# Mutations in a minibinder against a nuclear transport factor 2 family protein

The target is a nuclear transport factor 2 family protein from Flavobacteriaceae.

Target sequence: MKQLFTFTLVLFCSISFGQRQKTEVPEALLEAIKTDVWTPFMEAYDELDPQKLKSFHSDDIIRISINQNDIRSGQTYLESFGGFLVGVKERGAKVRIAFAILSTAIDSSGEMAYQTGYYRFSSKRAGESDFVHRGYGYFNVGLKKVDGQWKIWLDSDKRADITDEDFANHELVYEL

Starting binder: PTKEESLAGLRALAREVIKGAYAQGWSVEDALLILHVDVDDPLITDDDIDKVHWEVFAEVDAERAAEQQ

Predicted structure:
């Protein structure tokens, strides 16, 4: 009696829980996004170059600062977004950013993507010999191709309370 | 200076940096990056900076919310 019911339930659960085929994320797409967005992002920090930082954002960018309950958009955001790099340069300091990519979703055309992950920022003060990891955030980015090149059109982030080990323990970690 | 005096200075600096970030449209995370660059007090640790930054951010955020009433 129990054995027959259990066997029948397992069969129905197997049929009922058949998973939809996940969309495969091509490695070539991940590399294109890295080349167009994440590598220039890291270079802009390393070079203290606000124009490079702005270059991989779309003109219609939407920025969501979750910790501040704030949404900003467009060119006004982009102008302010690069300004802190000028402040770092004037102080004679160095900064770096690194990314751990947790997930990627794509549309059927391969022209839109969405990525989540952590970022880690690091700095080297004038009196320090090495970069020190200073903090972490959790990000979500909407990505689209503009004239054949990937750009960020939606950017959302918040504080991440994680360790260096938590950040580094991922399959996709981008850093200079 | 004493540790307590250094922490009071850190809170004042963090408040200035966070308010400046709001005025300039920087993120609160960019403000943390700037705060780490601006601190030059040997009594202040990286853990002190992180803790004070987020405490002061919560205070400034609450003040801004109250001003909308």
């Amino acid at each position: 009696m129990k054995q027959l019911f259990t066997f029948t339930l397992v069969l129905f659960c197997s049929i009922s829980f058949g998973q939809r085929q996940k969309t495969e994320v091509p490695e070539a797409l991940l590399e294109a996004i890295k080349t167009d967005v994440w590598t220039p992002f890291m270079e802009a920090y390393d070079e203290l170059d606000p124009q490079k930082l702005k270059s991989f954002h779309s003109d219609d960018i939407i920025r969501i600062s979750i910790n501040q309950n704030d949404i900003r958009s467009g060119q006004t955001y982009l102008e302010s977004f690069g300004g802190f790099l000028v402040g770092v340069k004037e102080r004679g300091a160095k900064v770096r950013i690194a990314f751990a990519i947790l997930s990627t979703a794509i549309d059927s055309s391969g022209e839109m993507a969405y990525q989540t992950g952590y970022y880690r920022f690091s700095s080297k003060r004038a009196g320090e010999s090495d970069f020190v990891h200073r903090g972490y955030g959790y990000f979500n980015v909407g990505l689209k191709k503009v004239d054949g090149q990937w750009k960020i059109w939606l950017d959302s982030d918040k504080r991440a309370d994680i360790t260096d080990e938590d950040f580094a323990n991922h399959e996709l970690v981008y850093e200079l | 200076p004493t540790k307590e005096e250094s922490l009071a200075g850190l809170r004042a600096l963090a408040r200035e940096v966070i308010k400046g970030a709001y005025a300039q449209g920087w993120s609160v995370e960019d403000a943390l990056l700037i705060l780490h660059v601006d601190v030059d007090d040997p009594l202040i640790t990286d853990d002190d900076i992180d803790k004070v930054h987020w405490e002061v951010f919560a205070e400034v955020d609450a003040e801004r919310a109250a001003e909308q009433q």

All structures and binding effects here are computed predictions that await experimental testing.

## Candidate 1: W26K

Problem: Does W26K compromise predicted recognition of the target?

Solution: Yes, predicted recognition is severely compromised. In the starting binder, loop residue Trp26 rests against target Gly83 and Phe84. The lysine variant has no reliable modelled pose, plausibly because a flexible, charged chain cannot replace a broad ring on this nonpolar patch. The start remains the running best.

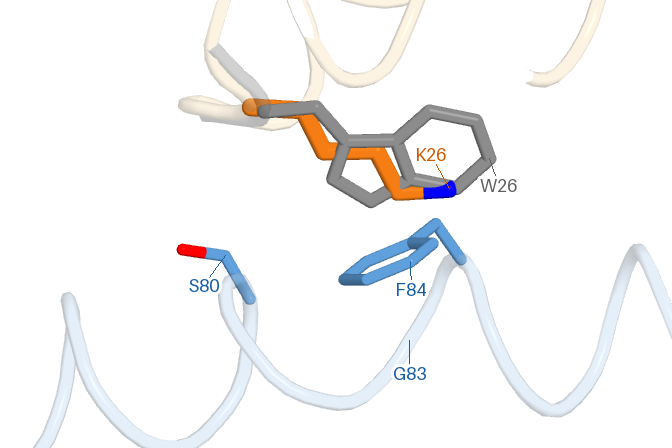
W26K is overlaid on the earlier pose near target Ser80, Gly83 and Phe84, with the old side chain gray, the new one orange and target residues blue. Each close-up shows one of several predicted models, with close polar atoms joined by dashes; a bond that most other predictions lack is treated as absent in the text.

## Candidate 2: D46K

Problem: Is computed binding to the target diminished in the D46K variant?

Solution: Yes, predicted binding is diminished. Asp46, on binder helix 3, forms salt bridges with target Arg125 and Arg134. The variant's placement is uncertain, but lysine would presumably turn that attraction into repulsion. Asp46 stays.

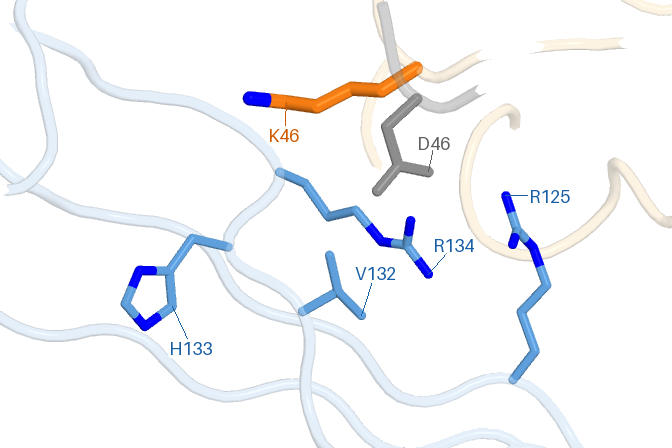
D46K is shown with target Arg125 and Arg134.

## Candidate 3: I49W

Problem: Would the I49W variant be expected to bind less well than the running best?

Solution: Yes, much weaker binding is predicted. Ile49, on binder helix 3, only grazes target Arg125. Tryptophan may be too bulky here, though without a dependable pose the cause is unclear. Ile49 stays.

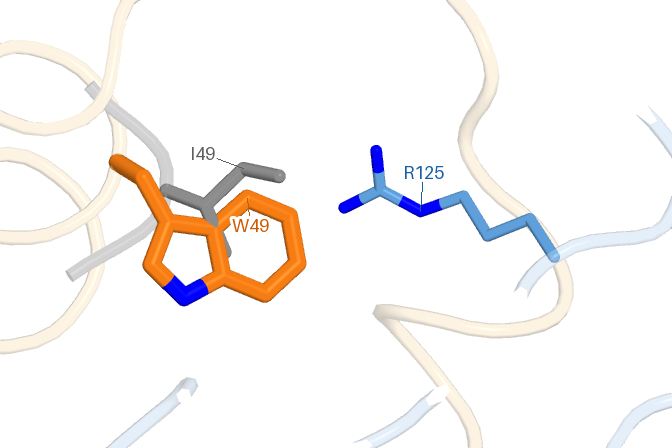
I49W is overlaid on the earlier pose beside target Arg125.

## Candidate 4: W26H and E29K

Problem: How would W26H and E29K change the binder's modelled engagement with the target?

Solution: They weaken predicted engagement and are dropped. Histidine shrinks the loop ring that covers target Gly83 and Phe84, while lysine reverses a negative charge on binder helix 2 near target Asp157. Lost ring contact may outweigh any relief of repulsion, but no clear pose emerges and the effects cannot be separated.

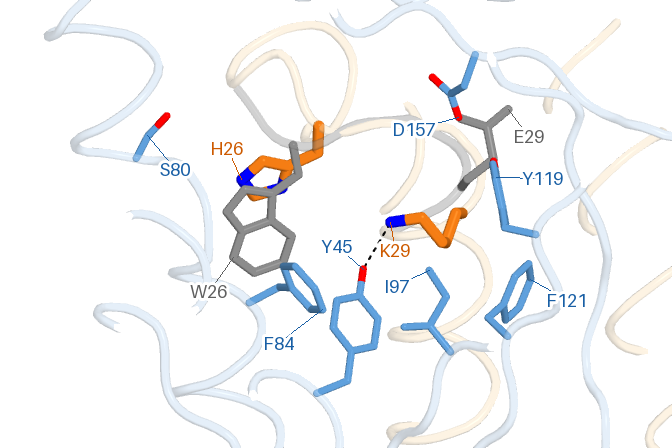
W26H and E29K are shown with target Phe84, Tyr119, Phe121 and Asp157.

## Candidate 5: S27T and D30H

Problem: Assume S27T and D30H are introduced. Is binding predicted to drop?

Solution: No, it is predicted to rise. On binder helix 2, Asp30 lies against target Phe84; His30 also reaches target Phe81 and Phe121 and hydrogen bonds to Tyr45. A polar ring probably suits these aromatic neighbours better than a carboxylate does. Binder loop residue 27 touches the target lightly either way. Elsewhere, backbone hydrogen bonds to target Ser80 and Gln68 appear, while binder Asp50 loses its salt bridge to target Arg159. This comparison credits only the pair, which enters the running best.

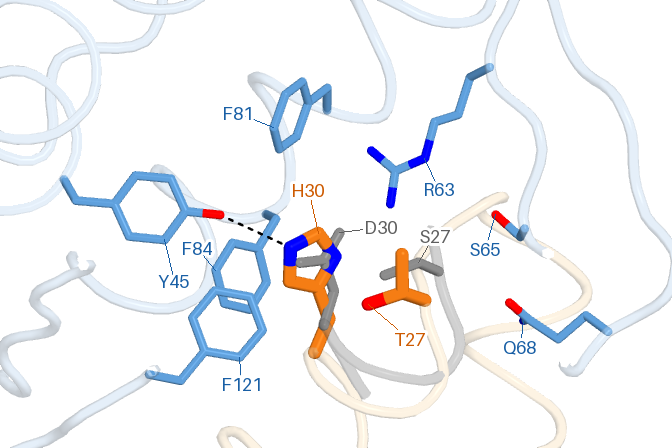
S27T and D30H are shown with target Tyr45, Gln68, Phe81, Phe84 and Phe121.

## Candidate 6: L33Y

Problem: Any predicted binding penalty from L33Y?

Solution: Yes, a penalty is predicted. Leu33, on binder helix 2, nestles among target Phe84, Val95, Phe121 and Arg134. Tyrosine reaches target Tyr119 but leaves Val95 and Arg134, and binder Tyr22 and Trp26 lose contacts with target Gln68. Leucine's size and shape seem to fit better, and it stays.

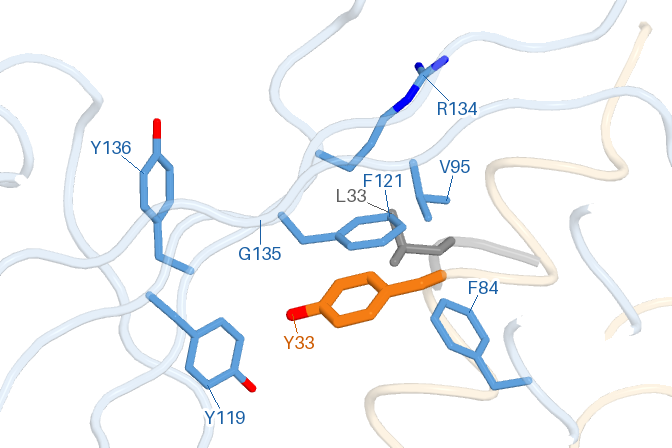
L33Y is shown with target Phe84, Val95, Tyr119, Phe121 and Arg134.

## Candidate 7: Y22R and I34M

Problem: Do Y22R and I34M compromise modelled recognition of the target?

Solution: No, predicted recognition is essentially unaffected. On binder helix 1, Tyr22 leans on target Gln68 and makes a backbone hydrogen bond to Arg72; arginine merely brushes both. On binder helix 2, Met34 keeps isoleucine's contacts with target Phe84 and Arg91 and adds Gly87. The changes may cancel, or both may matter little. Neither is kept.

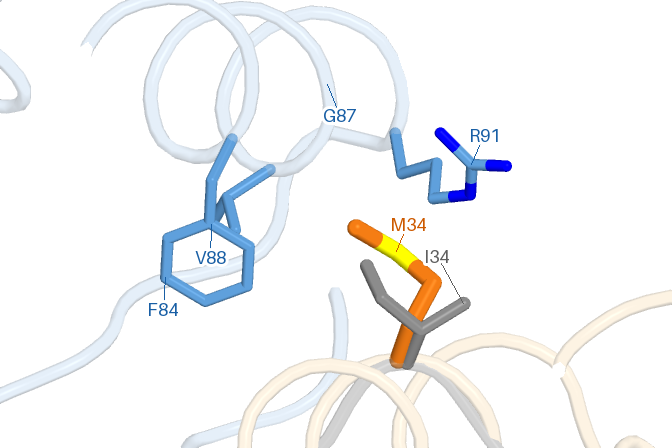
I34M is shown with target Phe84, Gly87, Val88 and Arg91.

## Candidate 8: V28A

Problem: Is predicted binding diminished in the V28A variant?

Solution: Yes, computed binding is diminished. Val28, on binder helix 2, sits against target Gln68. Alanine still touches that residue and makes a backbone hydrogen bond to it, but binder Tyr22 and Trp26 lose their contacts there. Valine's branched side chain may support this cluster, and it is retained.

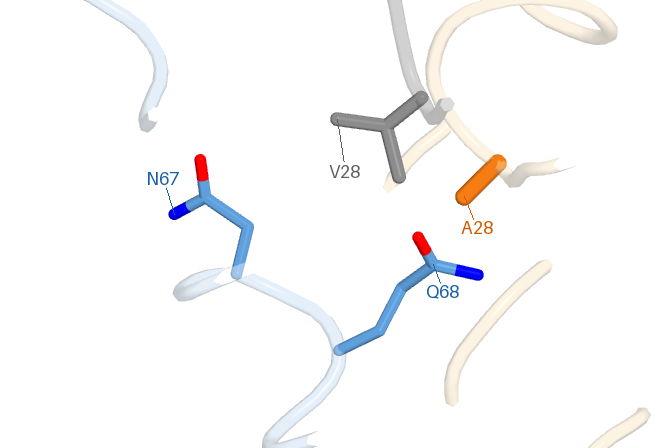
V28A is shown with target Asn67 and Gln68.

## Candidate 9: H30F and D38I

Problem: Would the variant with H30F and D38I be expected to bind less well than the running best?

Solution: Yes, far weaker binding is predicted. Both mutations remove polar groups from binder helix 2: phenylalanine cannot make histidine's hydrogen bond to target Tyr45, nor isoleucine aspartate's salt bridge to target Arg91. Either loss could contribute, and there is no trustworthy pose to inspect. Both mutations are discarded.

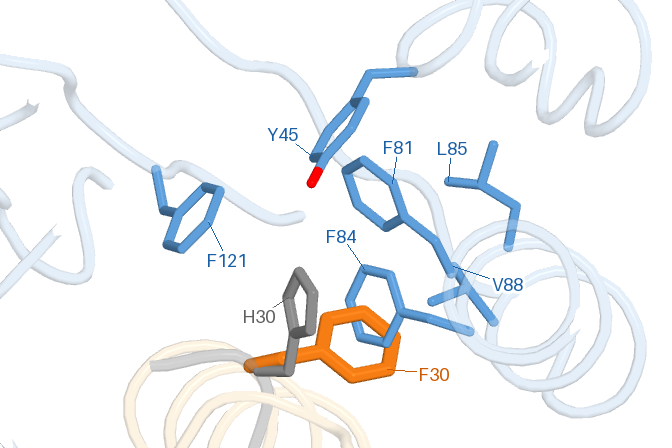
H30F is overlaid on the earlier pose among target Tyr45, Phe81, Phe84 and Phe121.

## Candidate 10: D38S

Problem: How would D38S change modelled engagement with the target?

Solution: It strengthens predicted engagement. This binder helix 2 position stays against target Arg91, exchanging a salt bridge for a hydrogen bond. Binder Thr27 and Val28 gain contacts with target Asp157 and Asn67, respectively, although binder Val37 leaves target Arg91. Serine may preserve a polar link while shedding water more easily than aspartate. D38S joins the running best.

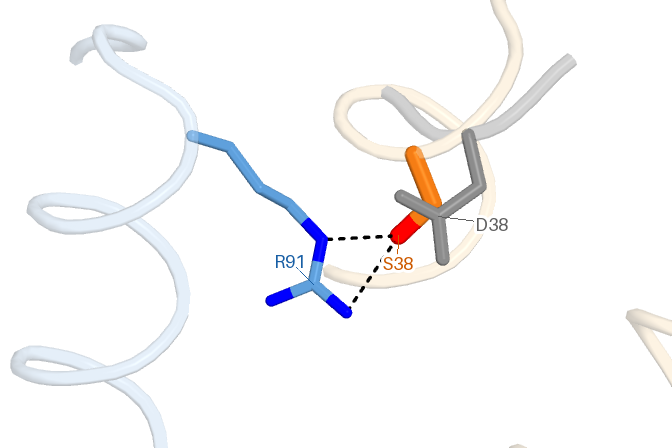
D38S is shown with target Arg91.

## Candidate 11: L32S and L33A

Problem: Assume L32S and L33A are introduced. Is binding predicted to drop?

Solution: Yes, it is predicted to drop sharply. On binder helix 2, Leu32 skims target Arg134, whereas serine makes no lasting contact. Binder Ala33 touches target Phe84 and Phe121 but lacks leucine's reach to Val95 and Arg134. The binder shifts, rearranging its backbone hydrogen bonds to target Arg72 and Ser80. Lost hydrophobic bulk at either position could be responsible. Both leucines stay.

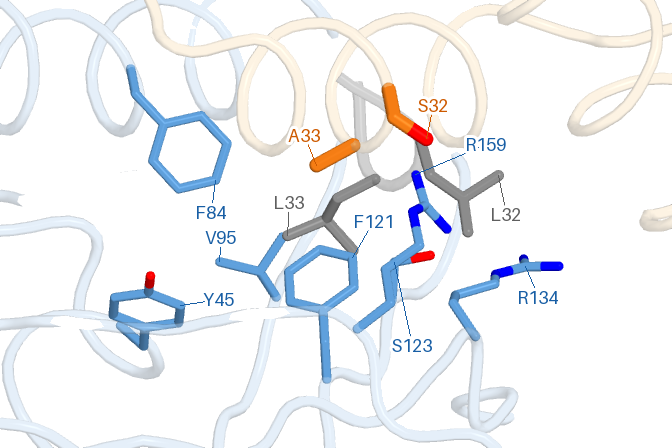
L32S and L33A are shown with target Phe84, Val95, Phe121 and Arg134.

## Candidate 12: L32E

Problem: Any predicted binding penalty from L32E?

Solution: Yes, there is a computed penalty. Glutamate replaces leucine's glancing contact with target Arg134 by a salt bridge to Arg159. However, binder Thr27 and His30 lose packing against target Asp157 and Phe121, respectively, and binder Glu29 approaches the like charge of target Asp157. These costs apparently exceed the gain, so Leu32 stays.

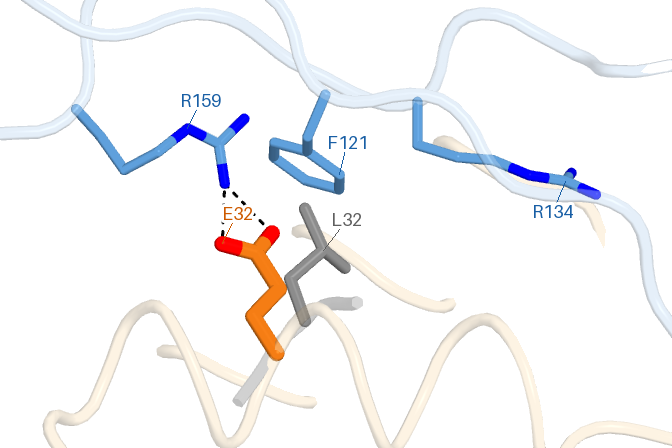
L32E is shown with target Phe121, Arg134 and Arg159.

## Candidate 13: Q24H and V37R

Problem: Do Q24H and V37R compromise predicted recognition of the target?

Solution: Yes, modelled recognition suffers greatly. Gln24, on binder helix 1, makes a backbone hydrogen bond to target Ser80, and Val37, on binder helix 2, fits against target Ala93. A long, positive arginine might be unwelcome near target Arg125, but the variant cannot be placed reliably and neither mutation is tested alone. Both are dropped.

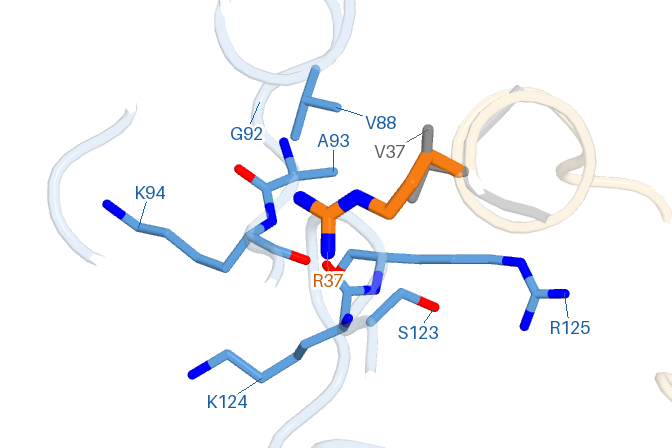
V37R is overlaid on the earlier pose near target Val88, Ala93 and Arg125.

## Candidate 14: E29M

Problem: Is computed binding diminished in the E29M variant?

Solution: No; predicted binding is enhanced. Glu29, on binder helix 2, lies against target Tyr119 and Phe121. Methionine keeps both and extends to target Gly135, Tyr136 and Arg159, while binder Phe57 gains contact with target Gln68. A flexible, uncharged chain probably suits this aromatic pocket and avoids repelling target Asp157. E29M joins the running best.

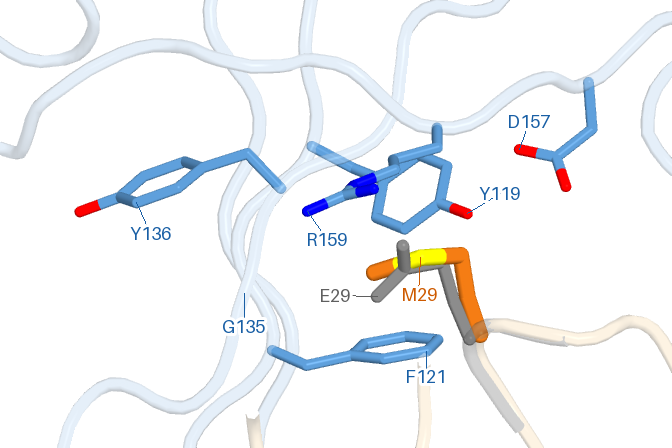
E29M is shown with target Tyr119, Phe121, Gly135, Tyr136, Asp157 and Arg159.

## Candidate 15: T27S

Problem: Would the T27S variant be expected to bind less well than the running best?

Solution: No, comparable binding is predicted. In the binder's loop, threonine's packing against target Asp157 gives way to a hydrogen bond from serine. This reversion suggests that D30H supplies the gain in candidate 5, although the surrounding sequence now differs. Thr27 stays.

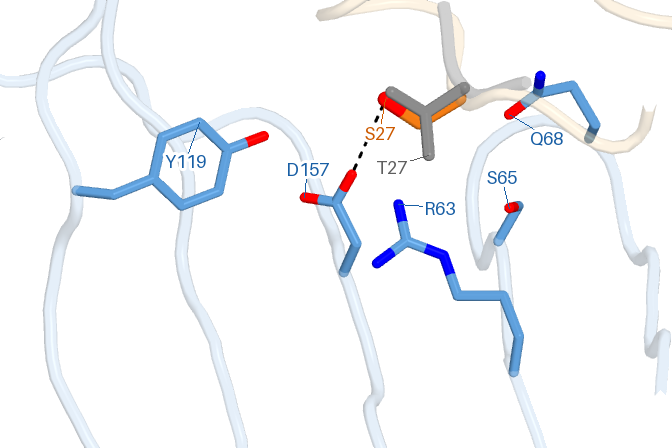
T27S is shown with target Arg63, Ser65, Gln68 and Asp157.

## Candidate 16: I34D

Problem: How would I34D change modelled engagement with the target?

Solution: It leaves predicted engagement about unchanged. On binder helix 2, aspartate keeps isoleucine's contact with target Phe84 and adds a salt bridge to Arg91. Hydrogen bonds to target Ser80 appear, while binder Phe57 leaves target Gln68. The polar gains may just offset the loss of a hydrophobic side chain. Ile34 stays.

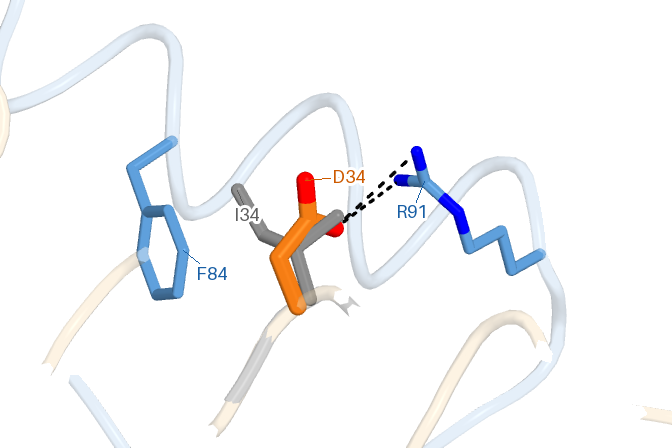
I34D is shown with target Phe84 and Arg91.

## S27T, E29M, D30H and D38S together

The overall best is candidate 14, which carries these four mutations and is predicted to bind far better than the start.

Final binder: PTKEESLAGLRALAREVIKGAYAQGWTVMHALLILHVSVDDPLITDDDIDKVHWEVFAEVDAERAAEQQ

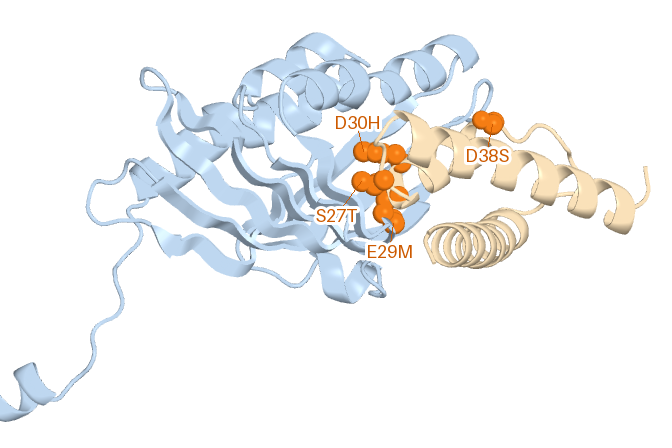
The final complex shows the target in pale blue and the binder in pale orange, with mutated side chains as orange spheres.

## What the predictions favor

The modelled interface centres on binder helix 2, facing target Phe84, Tyr119 and Phe121. There the predictions favor a flexible hydrophobe at binder position 29, a hydrogen-bonding ring at 30, leucine at 33, and valine and leucine at 28 and 32 in support. Around this core, they favor binder Trp26 over target Gly83 and Phe84, a small polar residue at 38 beside target Arg91, and an acid at 46 facing target Arg125 and Arg134. Binder positions 27 and 34 tolerate the alternatives tried.

They disfavor lysine at binder positions 26 and 46, tryptophan at 49, tyrosine at 33, and trimming the hydrophobic side chains at 28 or at 32 and 33 together. A salt bridge alone is a poor guide: predicted binding falls when one is added at 32, holds when one is added at 34, and rises when one is given up at 38.